Mutating a minibinder against the exosporium leader peptide

The target is the exosporium leader peptide from Bacillales, or possibly one domain of it: MAQLIDFASQEVSIGQMSLPLNLPAGTEVLLTSIFLNIANANVEVELSATVGWEAQLSLLPLVPEVIFRIRRGGFTPASTLIFQTTDSVFLGAGNLIPVLTSDLTTSLQRSDSPDTPTIAGTYQQYFLTAQLSGTGGATINGPVTLLGSIIG

The starting binder is: SLAAAMAEVVDEFADDPDQYLLYMRQDAANGIFDKLDPDIASRLREAMDEYEASGGRIDGAEFIRRMKRILEQ

All structures and binding outcomes described here are computed predictions, not measurements.

How is predicted binding affected by changing the binder's Leu2 to Met, Glu12 to Ile and Gln19 to Met?

Negatively, and by a wide margin, so the starting design stays. In the binder's first helix, Leu2 rests against the target's Phe35 and Tyr123, while Glu12 lies along the target loop from Gly74 to Thr76 and hydrogen bonds to its Phe75 backbone. Gln19, in the second helix, only grazes target Leu30. The candidate cannot be placed reliably on the target. An isoleucine side chain cannot form that hydrogen bond, which may matter, but any of the mutations could be responsible.

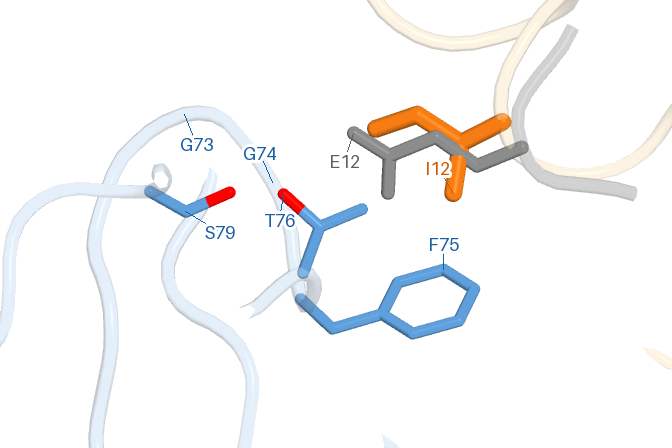
Glu12 to Ile beside the target's Gly74, Phe75 and Thr76, with the old side chain in gray, the new one in orange and target residues in blue. These views use one predicted model apiece and draw its polar contacts as dashes; the text counts only contacts that most of the models share.

If Asp27 is changed to Asn, would you expect a stronger or a weaker binder?

Stronger, by prediction, and this becomes the best design so far. From the second helix, Asp27 brushes the target's Gln10 and Phe35, and Asn27 is in similarly light contact with its Ser33 and Phe35. Nearby, binder Tyr23 gains packing against target Gln125. The mutation removes a negative charge while keeping nearly the same size, which suggests that a neutral group sits more comfortably beside this aromatic patch.

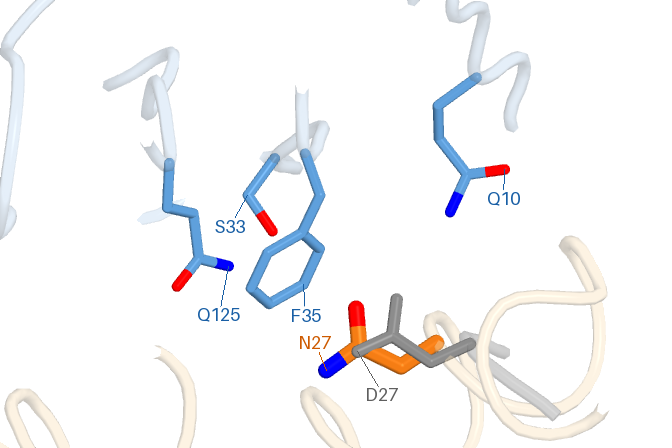
Asp27 to Asn, with the target's Gln10, Ser33, Phe35 and Gln125.

Relative to the best design so far, is a candidate with Gln19 to Leu, Leu22 to Ile and Asn30 to Ser predicted to be a tighter or a looser binder?

Tighter, and all three second-helix mutations are carried forward. Leu19 settles against target Phe75, which Gln19 only skimmed, and position 22 moves its contact from target Met17 to Ser18. Ser30 gives up the asparagine's hydrogen bond to the target's Ser9 backbone and its packing against Gln10. Elsewhere, binder Gln26 reaches target Val12, and binder Lys35 forms a salt bridge with target Asp6. Leucine is a natural partner for an aromatic ring, but the gain can only be credited to the set.

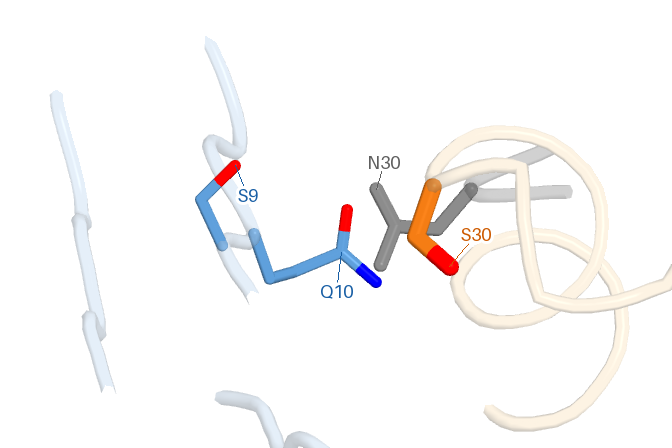
Asn30 to Ser, with the target's Ser9 and Gln10.

Which word fits the predicted effect of Val9 to Met, Tyr23 to Arg and Arg25 to Lys: beneficial, detrimental or neutral?

Detrimental, strongly so, and the candidate is dropped. Met9 keeps the valine's contact with target Phe127. Arg23 still lies against target Leu30 and adds a hydrogen bond to its backbone, but loses the tyrosine's packing and hydrogen bond with target Gln125. Lys25 hardly reaches target Met17, where the arginine rested. The binder's Glu12 and Gln26 also lose hydrogen bonds to the target backbone, and its Leu19 leaves target Phe75. Removing the tyrosine ring may unsettle the wider interface, though that mutation is not tested alone.

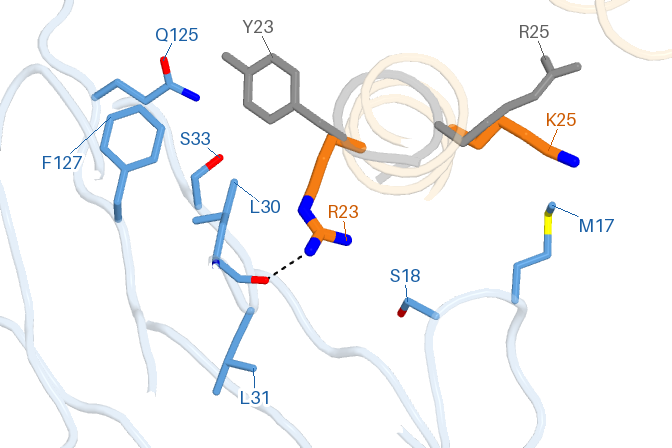
Tyr23 to Arg and Arg25 to Lys, with target residues including Met17, Leu30, Gln125 and Phe127.

Can you tell whether Ala5 to Arg, Asn27 to Phe and Arg43 to Glu leave modelled binding better or worse?

Far worse, and none is kept. Beforehand, Ala5 sits against target Phe35, Asn27 lightly meets the same ring, and Arg43, in the third helix, has no lasting contact. No dependable bound arrangement emerges for the candidate. Two much larger side chains could crowd the target's Phe35, but this is only an inference from the earlier structure.

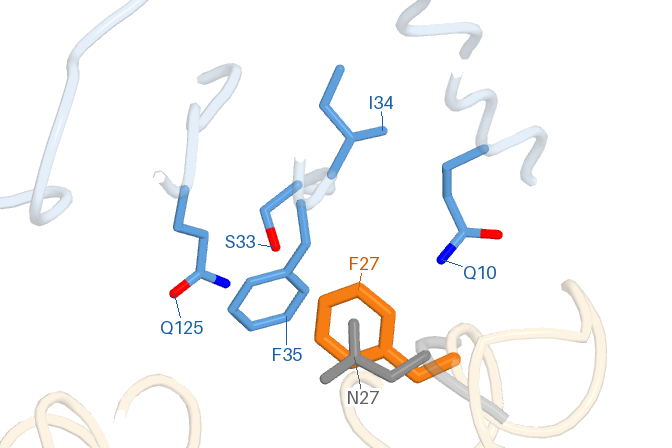
Asn27 to Phe, with the target's Gln10, Ser33, Ile34, Phe35 and Gln125.

How does Arg25 to Trp affect predicted binding?

It doesn't, really, so Arg25 stays. The arginine leans on target Met17 from the second helix, whereas tryptophan makes only glancing contact. The large ring finds no new partner, and loosening this contact appears to cost little.

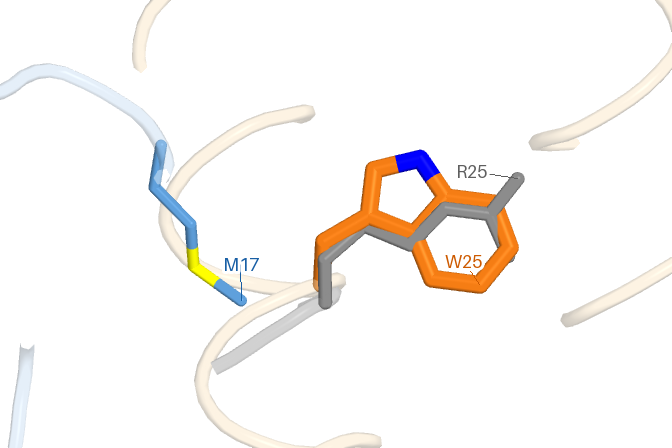
Arg25 to Trp, with the target's Met17.

With Glu12 to Arg, Leu19 to Ala and Asn27 to Leu, would you call the result a stronger or a weaker binder?

Neither, as predicted binding is comparable to before, and the candidate is not adopted. Arg12 stays against target Phe75 but lacks the hydrogen bond to its backbone, and Ala19 no longer reaches that residue. Leu27 packs against target Phe35 more fully than asparagine did. Packing is also lost between binder Tyr23 and target Gln125, and between binder Gln26 and target Thr32. The new hydrophobic contact may offset the losses, or each change may simply matter little.

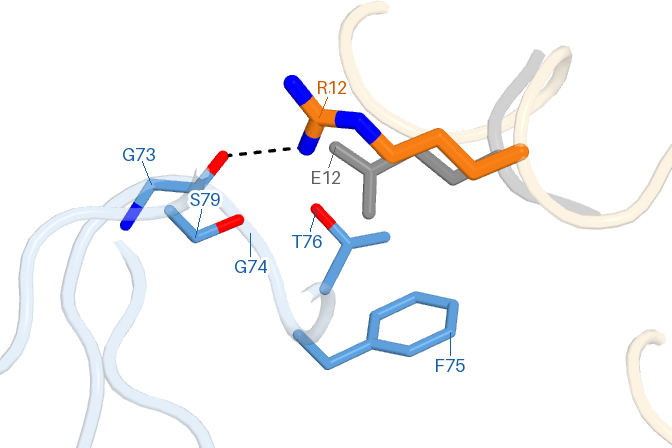
Glu12 to Arg, with the target's Gly73, Gly74, Phe75, Thr76 and Ser79.

Compared with the best design so far, do Ser42 to Arg and Met48 to Val give a tighter or a looser binder?

Neither, since computed affinity is about the same, and they are left behind. Both positions lie in the third helix and make no persistent contact with the target before or after, which fits the result.

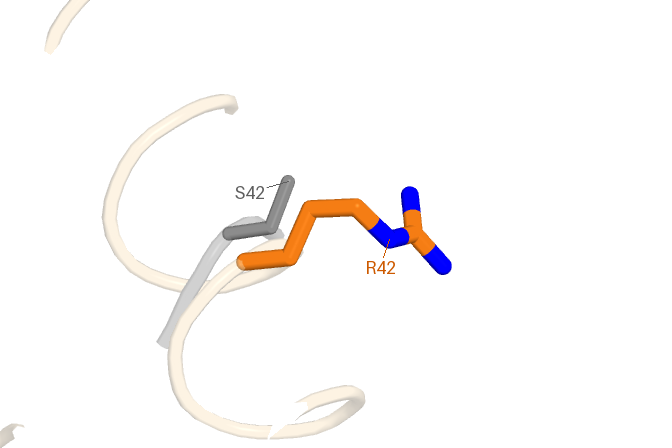
Ser42 to Arg, with no target residue near enough to draw.

Would you label Ile32 to Val beneficial, detrimental or neutral?

Neutral in the prediction, so Ile32 remains. This binder loop residue rests on target Phe35, and valine, also branched and hydrophobic but one carbon smaller, does the same. The salt bridge from binder Lys35 to target Asp6 disappears without evident cost, suggesting that it contributes little.

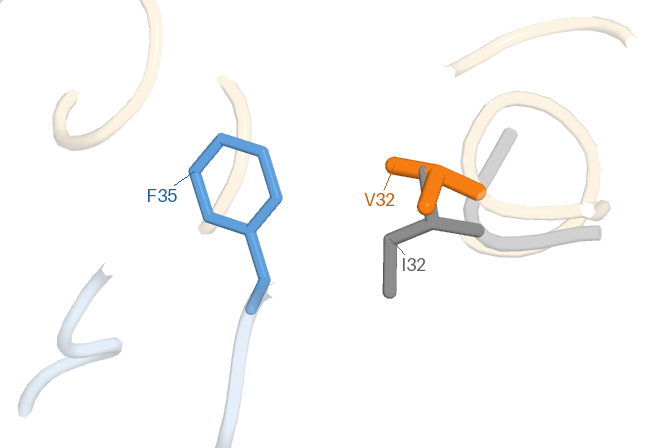
Ile32 to Val, with the target's Phe35.

Do Tyr23 to Gly and Gln26 to Ile leave the design binding better or worse?

Much worse, according to the prediction, and both are discarded. In the best design so far, Tyr23 lies against the target's Leu30 and Gln125 and hydrogen bonds to the latter. Gln26 nestles among the target's Val12, Met17 and Thr32, with hydrogen bonds to Thr32, to the Leu31 backbone and, through its own backbone, to Gln10. The candidate has no trustworthy placement, so its contacts are unknown. Glycine removes the ring and tends to destabilize a helix, while isoleucine removes the side chain's hydrogen bonding. Either or both could explain the loss.

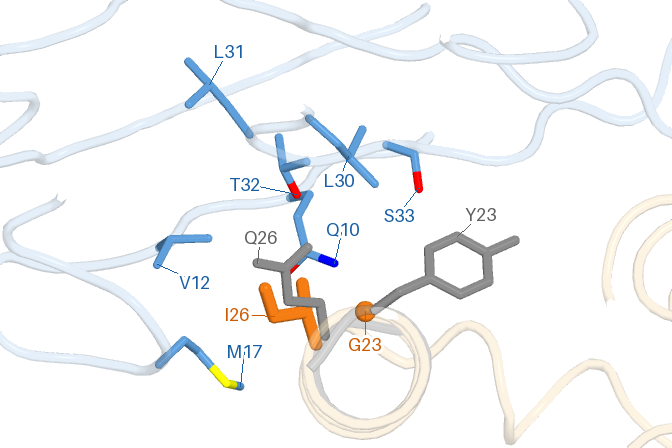
Gln26 to Ile and Tyr23 to Gly, overlaid on the earlier design's pose, with target residues including Gln10, Val12, Met17, Leu30, Leu31 and Thr32.

How is modelled binding affected by Leu2 to Val and Met6 to Ile?

Negatively, so the earlier residues stay. Both new side chains still meet target Phe35, and Val2 retains target Tyr123. Elsewhere the binder gains contacts with the target's Gly74, Gln125 and Phe127, while losing Gln26's contact with target Val12 and the salt bridge to target Asp6. These exchanges do not clearly explain the decline. Valine and isoleucine branch close to the backbone and may suit the first helix less well than leucine and methionine.

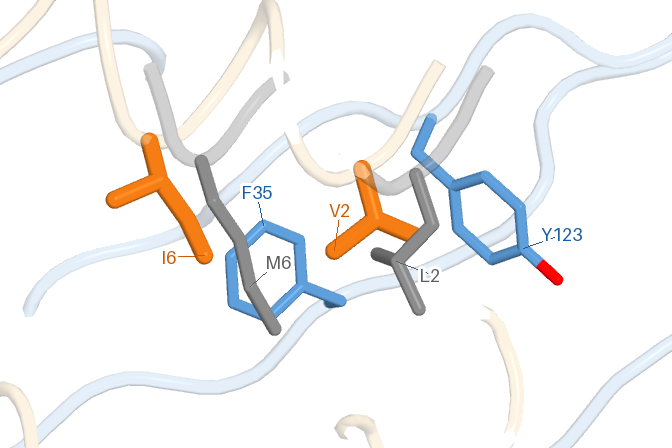
Leu2 to Val and Met6 to Ile, with the target's Phe35 and Tyr123.

If Leu2 to Asn, Gln26 to Glu and Asn27 to Ser are made together, is the expected result a stronger or a weaker binder?

Far weaker, and the candidate is set aside. Asn2 keeps target Tyr123 but loses Phe35. Glu26 retains its hydrogen bonds with the target's Gln10 and Thr32, yet loses the one to the Leu31 backbone and its packing against Val12 and Thr32. Ser27, like the asparagine, makes only faint contact, and other contacts shift in both directions. Glutamate cannot donate a hydrogen bond as glutamine does, and asparagine is a poor hydrophobic substitute for leucine. Both are plausible causes, though neither is isolated.

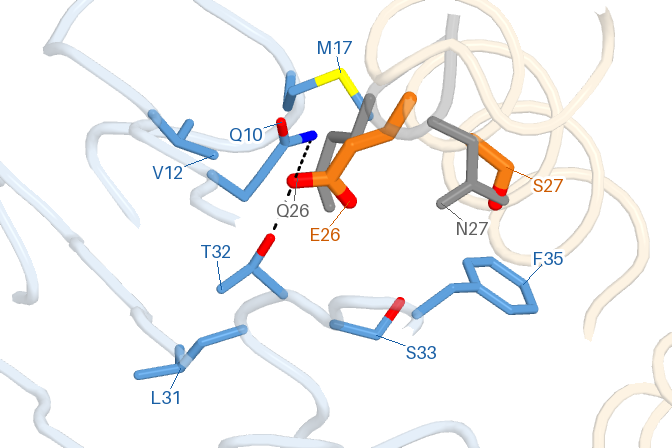
Gln26 to Glu and Asn27 to Ser, with target residues including Gln10, Val12, Leu31, Thr32 and Phe35.

Next to the best design so far, is the Ser30 to Gly candidate a tighter or a looser binder?

Neither, as the predicted affinities roughly match, and Ser30 is retained. Serine and glycine both just skim the target's Ser9 and Gln10, so the serine hydroxyl probably adds little there.

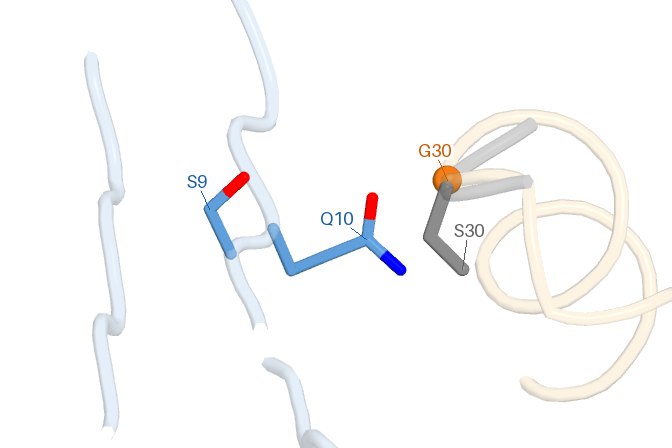
Ser30 to Gly, with the target's Ser9 and Gln10.

Is Arg43 to Glu, on its own, best described as beneficial, detrimental or neutral?

Neutral for computed binding, and it is not kept. Neither side chain holds a contact with the target. Since this charge reversal is tolerated alone, the earlier large loss in combination with Ala5 to Arg and Asn27 to Phe probably arises from one or both of those mutations.

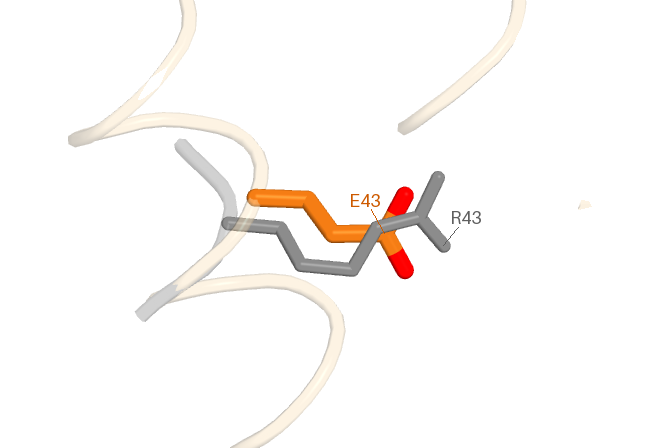
Arg43 to Glu, with no target residue within drawing range.

Can you say whether Glu12 to Gln and Arg43 to Gln leave predicted binding better or worse?

Better, and both are carried forward. Gln12 keeps the packing and backbone hydrogen bond at target Phe75, adds a hydrogen bond to the target's Gly73 backbone, and lies against its Gly74 and Thr76. Binder Tyr23 also gains contact with target Phe127, while position 43 remains without a steady partner. An amide can both donate and accept hydrogen bonds, which may suit the exposed backbone of this loop, although Glu12 to Gln is not tested separately.

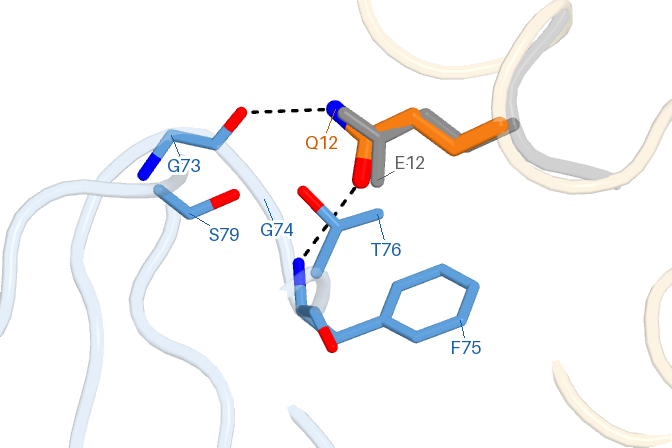
Glu12 to Gln, with the target's Gly73, Gly74, Phe75, Thr76 and Ser79.

What does Ala28 to Glu do to predicted binding?

Very little, so Ala28 stays. This second-helix position has no consistent target contact with either side chain. The salt bridge between binder Lys35 and target Asp6 is lost, again with no apparent penalty.

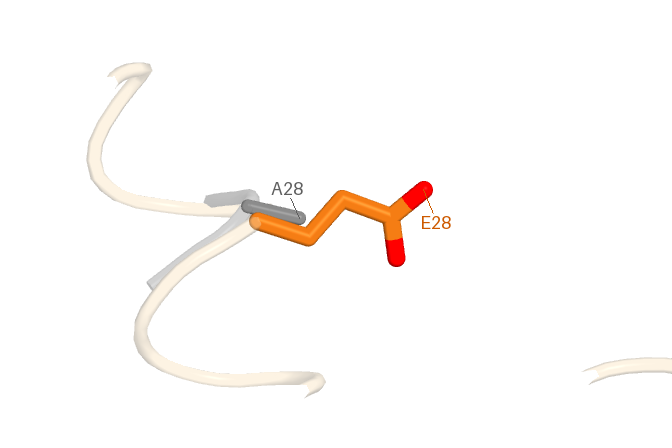
Ala28 to Glu, with no target residue close enough to show.

The best design overall carries Glu12 to Gln, Gln19 to Leu, Leu22 to Ile, Asp27 to Asn, Asn30 to Ser and Arg43 to Gln. It is predicted to bind far better than the start, and its interface is modelled with confidence. Its sequence is: SLAAAMAEVVDQFADDPDLYLIYMRQNAASGIFDKLDPDIASQLREAMDEYEASGGRIDGAEFIRRMKRILEQ

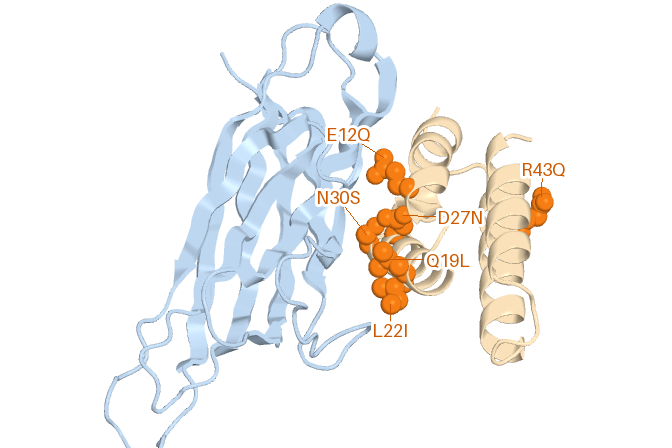
The whole final complex, with the target in pale blue, the binder in pale orange and side chains that differ from the start as orange spheres.

What does this target want from a binder?

The predictions favor hydrophobic cover for its aromatic residues. Binder Leu2, Ala5, Met6 and Ile32 gather around target Phe35, with Leu2 also meeting target Tyr123. Binder Val9 lies against target Phe127, and binder Phe13 and Leu19 against target Phe75. They also favor neutral hydrogen-bonding side chains: glutamine at 12 for the backbone of the target's Gly73 and Phe75, tyrosine at 23 for its Gln125, and glutamine at 26 for its Leu31 backbone and Thr32. At binder position 27, asparagine is preferred to aspartate.

The predictions disfavor combinations that replace binder Tyr23 or Gln26, change Leu2, or put bulky residues at both 5 and 27, though the blame within each set is uncertain. The substitutions tried at binder positions 28, 42 and 48, and the single mutations at 25, 30, 32 and 43, make little predicted difference, and the salt bridge to target Asp6 appears dispensable.